Mutations in a minibinder against a DUF433 domain-containing protein

A lone phenylalanine stands out among the leucines, alanines and acidic residues of a largely helical site on the target, a DUF433 domain-containing protein from a candidate division KSB1 bacterium. All structures and binding effects described here come from computation rather than experiment.

Target sequence: MPVSINEKVMHGEPVVAGTRVPVKVVLGSLAAGMSFEEVMEEYDITYQDILDCLDYAARTVAEEEVHLLRA

Starting 81-residue minibinder: MSRKEMRREFFRSILAVALAVAEEVLEEAEEEGNEELVEAAEEFIREVREIMEALARGGDIETLARRFLRAFKSFLEKRSQ

Computed backbone of the complex, before any changes:
Amino acid sequence: MPVSINEKVMHGEPVVAGTRVPVKVVLGSLAAGMSFEEVMEEYDITYQDILDCLDYAARTVAEEEVHLLRA
Amino acid sequence: MSRKEMRREFFRSILAVALAVAEEVLEEAEEEGNEELVEAAEEFIREVREIMEALARGGDIETLARRFLRAFKSFLEKRSQ
């Protein structure tokens, strides 16, 4: 079960499936120096969830639409 | 901070996390004597570092992210074997 969107908690912010933990929080915590074990325990997520966050975030950056606006 | 700069910083975080993942996998693969996975992790680490360098020189973020996704997918497939 990959990342999902939870409109009620984060106004459509992507979260780890089955949780209210935002993808950005997971990745930001790791980038700030938290260990994988610390992040998994703090947010009650799995190592696979971390990999899913990374995949989702990279897809978002890679697939950001260049909107050819049709006004 | 501009919108473009925020995206650049975000992608930098993705790459940093990816390096941390690959280094942990490499350590475990070395301990297990899994030579194929060692090679895969080393190859992925090299690719991520090249992407980081290109990003630092102002490379196109979307292009570099697609490059990252290809490398990441390949790495994950090898790890799952």

Each step mutates the baseline, the best binder so far. Mutations arrive in groups, so each outcome belongs to the whole group.

The first step, Val21Tyr with Ala65Gly and Phe72Asn, is likely a major setback. The original side chains rest on target Phe36 and Leu51, Val61 and Ala62, and Leu54 and Asp55, respectively. The variant cannot be placed reliably, so crowding at one position and lost packing at two are only possible explanations.

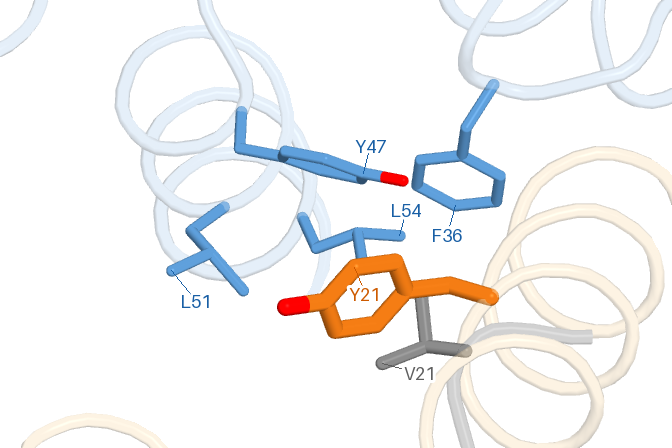
Val21Tyr near target Phe36 and Leu51, with the old side chain gray, the new one orange and target residues blue. Each close-up shows one of several predicted models, with close polar atoms joined by dashes; the text follows the consensus of the predictions, so the two can differ.

The binder bearing Arg7Gln and Ile14Pro is predicted to engage the target far less tightly than the baseline does. Binder Arg7 originally bonds to the target's Val61 backbone and pairs with its Glu64, while binder Ile14 covers target Leu54, Ala57 and Ala58. No dependable complex emerges, perhaps because proline disrupts the binder's first helix.

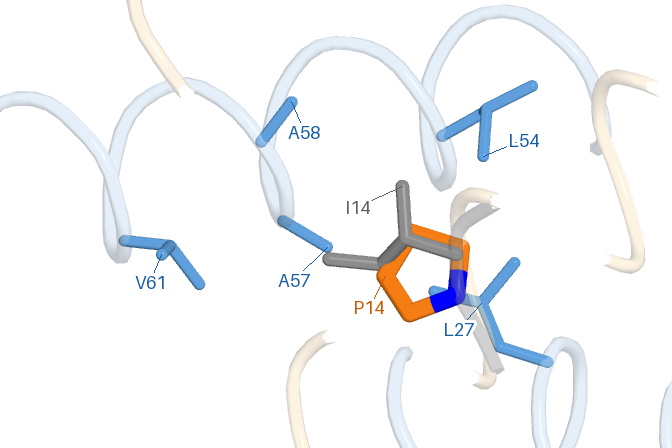
Ile14Pro beside target Leu54, Ala57 and Ala58.

Ala20Arg with Glu62Leu improves predicted affinity. Where alanine only grazes target Phe36, arginine lies against the ring and hydrogen-bonds to the backbone of target Leu30 and Met34. In the binder's third helix, leucine packs against target Ala62 and Glu63, replacing a loosely engaged glutamate that may be ill suited to this acidic stretch. Both mutations enter the baseline.

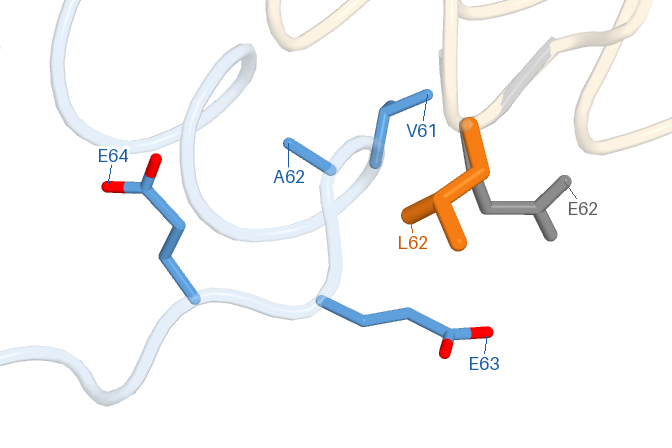
Glu62Leu beside target Ala62, Glu63 and Glu64.

If Glu9Ala, Arg20Gly and Arg66Glu are introduced, binding is expected to weaken sharply. Binder position 9 has no lasting contact either way. Glycine gives up both backbone hydrogen bonds and most of the contact with target Phe36, and the new glutamate loses arginine's bond to the target's Ala62 backbone.

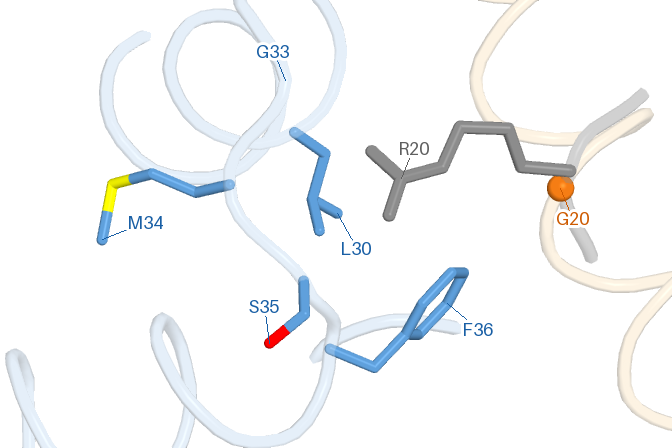
Arg20Gly beside target Leu30, Met34 and Phe36.

Prediction places Arg20Phe with Arg79Glu below the baseline. Phenylalanine still meets target Phe36, but its side chain cannot donate hydrogen bonds to the nearby backbone. The glutamate gains a hydrogen bond to target Tyr47, apparently too little to compensate.

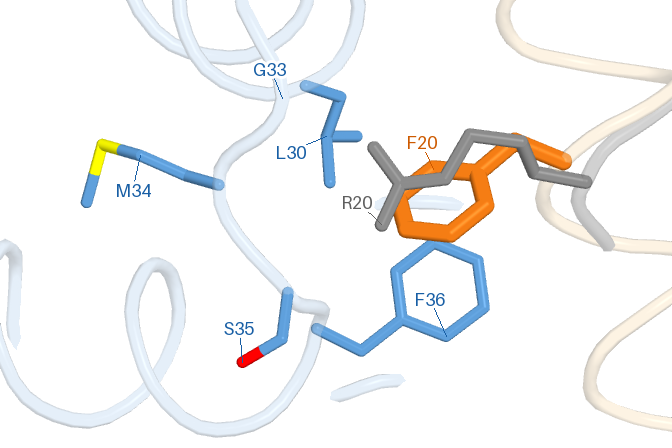
Arg20Phe near target Leu30, Met34 and Phe36.

Leu69Asn with Phe72Tyr is likely a wash. Asparagine only brushes target Ala58 and Arg59, where leucine packs, while tyrosine keeps the ring's contacts with target Leu54 and Asp55 and adds Ala58. Loss and gain may cancel, or both may be minor. The baseline is unchanged.

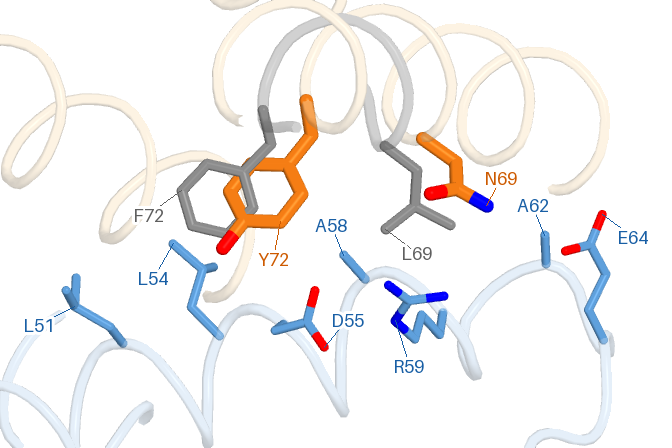
Phe72Tyr and Leu69Asn along target Leu54, Asp55, Ala58 and Arg59.

With Val17Leu and Arg20Lys, the modelled binder holds the target less tightly than the baseline does. Leucine exchanges target Ala31 for Leu27 while keeping Leu30 and Leu54. Lysine retains the positive charge and the contact with target Phe36 but loses the backbone bonds, suggesting that charge alone cannot replace arginine's branched group of donors.

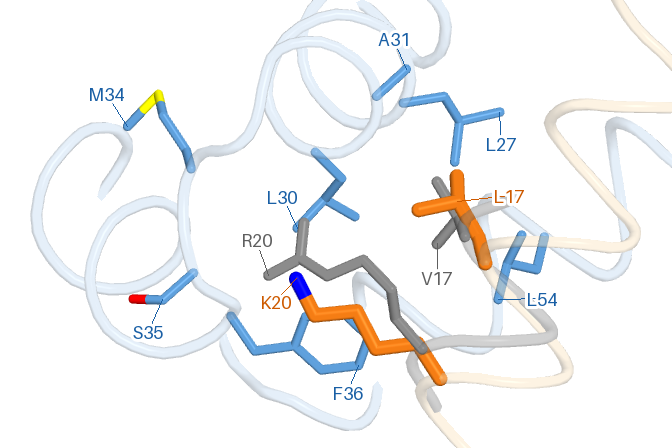
Val17Leu and Arg20Lys among target Leu27, Leu30, Met34 and Phe36.

Val17Ile with Ile61Leu raises computed affinity. Binder Ile17 also trades target Ala31 for Leu27 and keeps Leu30 and Leu54, this time with the binder's Arg20 intact. Binder Leu61 settles against target Val61, which its predecessor hardly reaches. Closer hydrophobic fit at either position could explain the gain, and both mutations are carried forward.

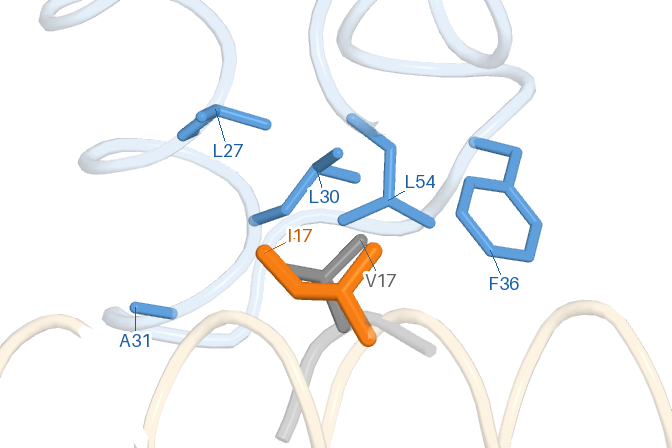
Val17Ile among target Leu27, Leu30, Ala31 and Leu54.

If the binder takes on Arg7Asn, Ile17Leu and Leu62Val, predicted binding falls steeply. Asparagine makes a hydrogen bond to target Glu65 in place of arginine's bond to the Val61 backbone and its salt bridge, here with Glu63. Binder Leu17 loses target Leu27, and the valine shifts from target Ala62 and Glu63 to Glu65 and Val66.

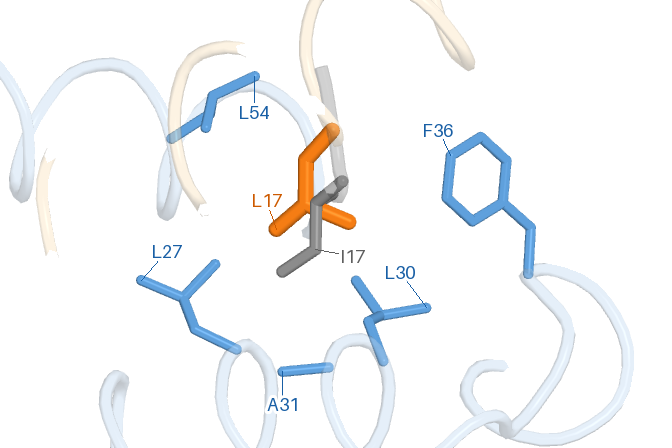
Ile17Leu near target Leu27, Leu30 and Leu54.

The calculations put Ala65Gly with Leu69Trp behind the baseline. Glycine loses most of alanine's packing against target Val61 and Ala62 and may loosen the third helix. Tryptophan keeps target Ala58 and Arg59 and adds Ala62, but binder Ile14 loses touch with target Ala58.

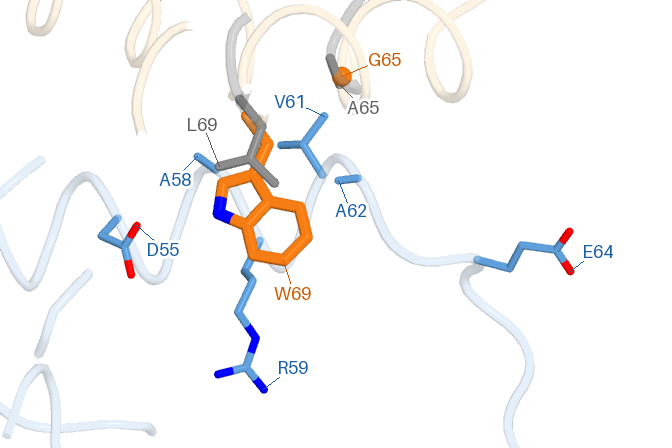
Leu69Trp and Ala65Gly along target Ala58, Arg59, Val61 and Ala62.

Ile14Gln with Ile17Val is likely a large setback. Valine touches the same target leucines as isoleucine. At binder position 14, packing against target Ala57 and Ala58 gives way to packing against Leu54 and Ala57, plus hydrogen bonds to the backbone of both alanines. Those bonds may not repay the cost of burying a polar amide.

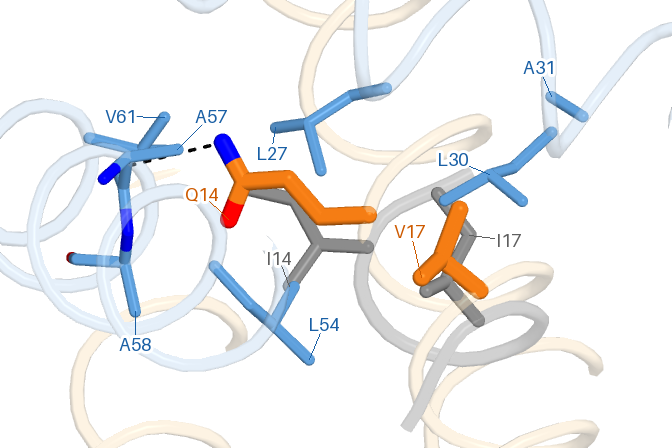
Ile17Val and Ile14Gln near target Leu27, Leu54, Ala57 and Ala58.

The binder carrying Arg20Tyr, Val21Ser and Glu24Asp is expected to bind far more weakly than the baseline. All three original residues contact target Phe36, with arginine also bonding to the backbone and valine reaching target Leu51. The variant has no trustworthy bound structure, so disruption of this cluster remains an inference.

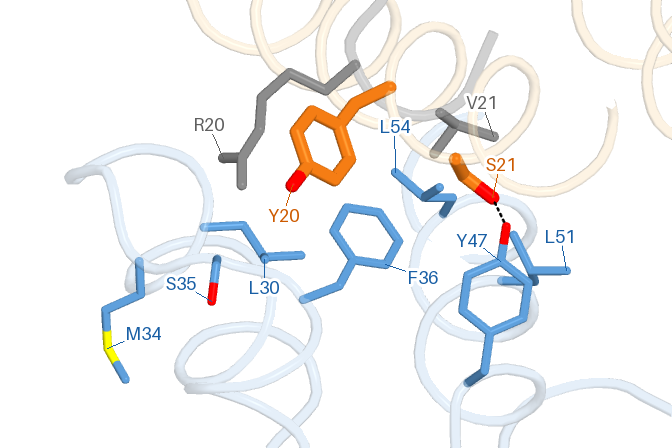
Val21Ser and Arg20Tyr near target Met34, Phe36 and Leu51.

Phe10Tyr with Leu69Ala leaves predicted affinity about as it is. Tyrosine keeps target Ala57 and Val61 but loses Leu27, and alanine keeps target Ala58 but loses Arg59. Binder Leu69 again appears replaceable, although neither mutation is retained.

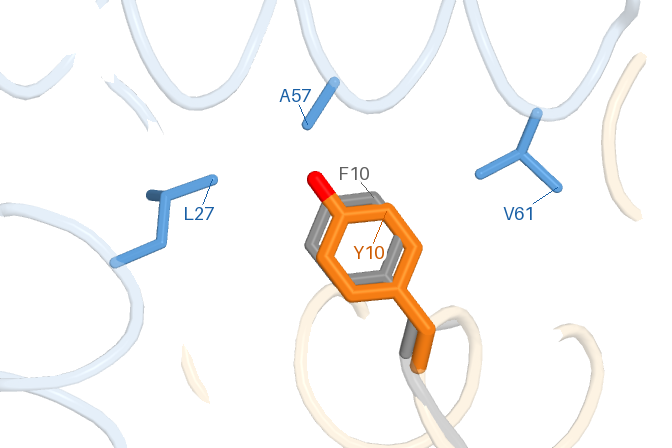
Phe10Tyr beside target Leu27, Ala57 and Val61.

If Lys4Arg and Glu24Asp are introduced, binding is predicted to improve. Neither side chain at binder position 4 makes a persistent contact. The shorter aspartate leaves target Phe36 and only skims Tyr47, but it also escapes glutamate's close approach to target Glu37, plausibly easing repulsion. Both mutations join the baseline.

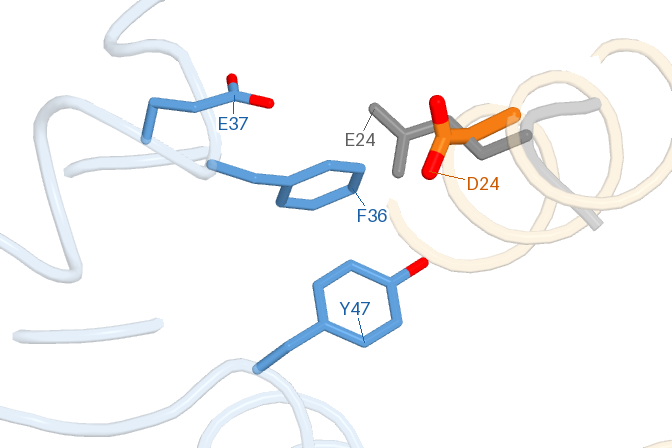
Glu24Asp near target Phe36, Glu37 and Tyr47.

Modelling ranks the combination of Arg7Leu, Val25Asn and Thr63Ala above the baseline. Binder Arg7 has only glancing contacts by this stage, whereas leucine lies against target Val61, Glu64 and Glu65. Asparagine turns a faint contact with target Tyr47 into a hydrogen bond, and binder position 63 stays unengaged. Binder Arg4 also gains a salt bridge to target Glu65. All three mutations are kept.

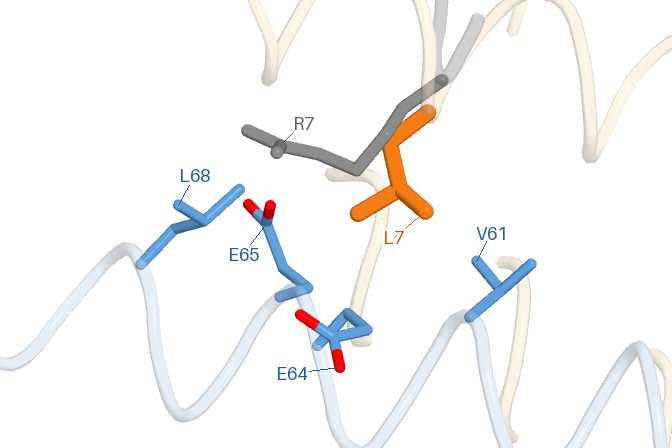
Arg7Leu beside target Val61, Glu64 and Glu65.

Phe11Arg with Leu62Phe is likely a severe setback. Arginine abandons the contact with target Val61, and the new phenylalanine meets that valine instead of target Ala62, Glu65 and Val66. The binder's Arg4 salt bridge and its Leu7 contacts with both target glutamates also disappear, suggesting a wider loss of grip here.

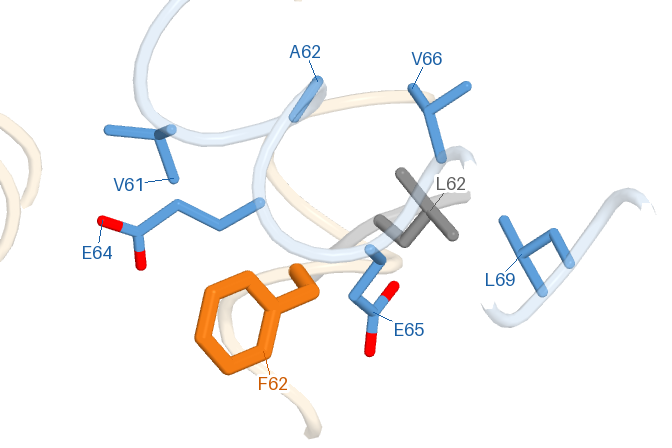
Leu62Phe near target Val61, Ala62, Glu65 and Val66.

The binder bearing Leu7His and Leu62Trp is computed to engage the target less tightly than the baseline does. Histidine sustains none of leucine's contacts. Tryptophan touches target Ala62 and bonds to its backbone but lets go of target Glu65 and Val66, and binder Arg4 again loses its salt bridge.

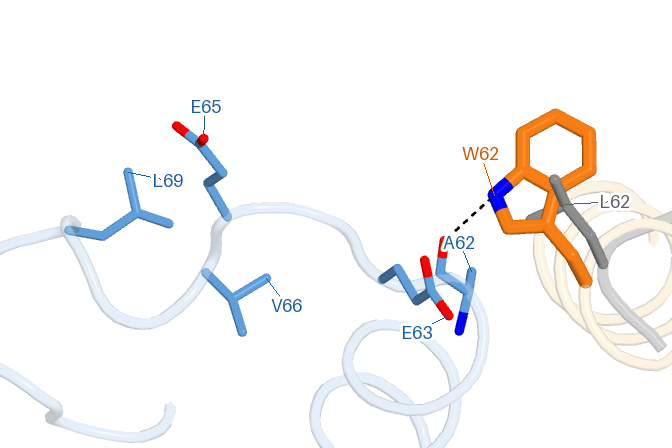
Leu62Trp beside target Ala62, Glu65 and Val66.

Phe10Val with Leu69Trp greatly weakens predicted affinity. Phenylalanine spans target Leu27, Ala57 and Val61, whereas valine scarcely reaches the last of these. Tryptophan keeps target Ala58 and Arg59 and adds a hydrogen bond to Asp55. The missing ring at binder position 10 is a plausible cause, though tryptophan's bulk may contribute.

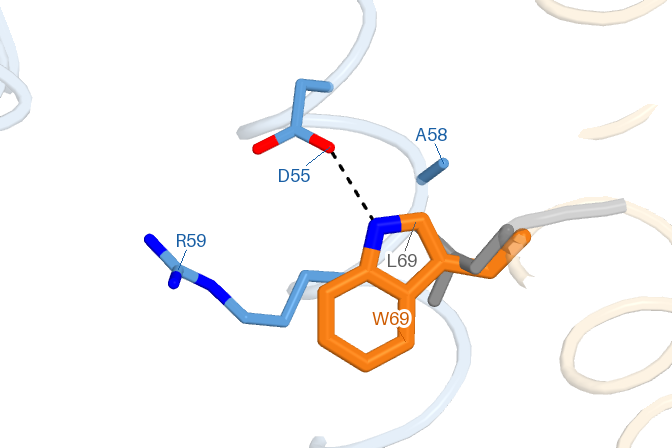
Leu69Trp beside target Asp55, Ala58 and Arg59.

The best design overall carries Lys4Arg, Arg7Leu, Val17Ile, Ala20Arg, Glu24Asp, Val25Asn, Ile61Leu, Glu62Leu and Thr63Ala. It is predicted to bind far better than the starting design, with a confidently modelled interface.

Final sequence: MSRREMLREFFRSILAIALRVAEDNLEEAEEEGNEELVEAAEEFIREVREIMEALARGGDLLALARRFLRAFKSFLEKRSQ

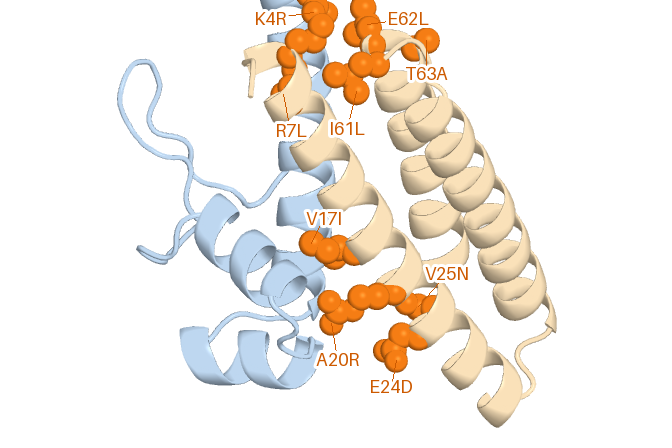
The final complex, with the target pale blue, the binder pale orange and side chains that differ from the start as orange spheres.

The predictions favor a hydrophobic face built from the binder's first and third helices. On the binder, that means an aromatic ring at position 10, Phe11, Ile14, Ile17 and Val21, supported by Ala65, Phe68 and a ring at position 72. Together they cover target Leu27, Leu30, Phe36 and the helix from Leu51 to Ala62. Leucines at binder positions 7, 61 and 62 extend this packing along target Val61 to Val66.

Around that face, the predictions favor binder Arg20 lying on target Phe36 and bonding to the neighboring backbone, binder Asn25 bonding to target Tyr47, binder Arg4 pairing with target Glu65, and a short binder Asp24 that stays clear of target Glu37. Binder position 69 appears to tolerate smaller residues. Although no mutation is tested alone, the predictions disfavor binders that replace Arg20, shrink position 10, put polar residues at 11, 14 or 21, or place proline or glycine in the contact helices. The same holds for leucine at 17, valine or an aromatic ring at 62, and tryptophan at 69.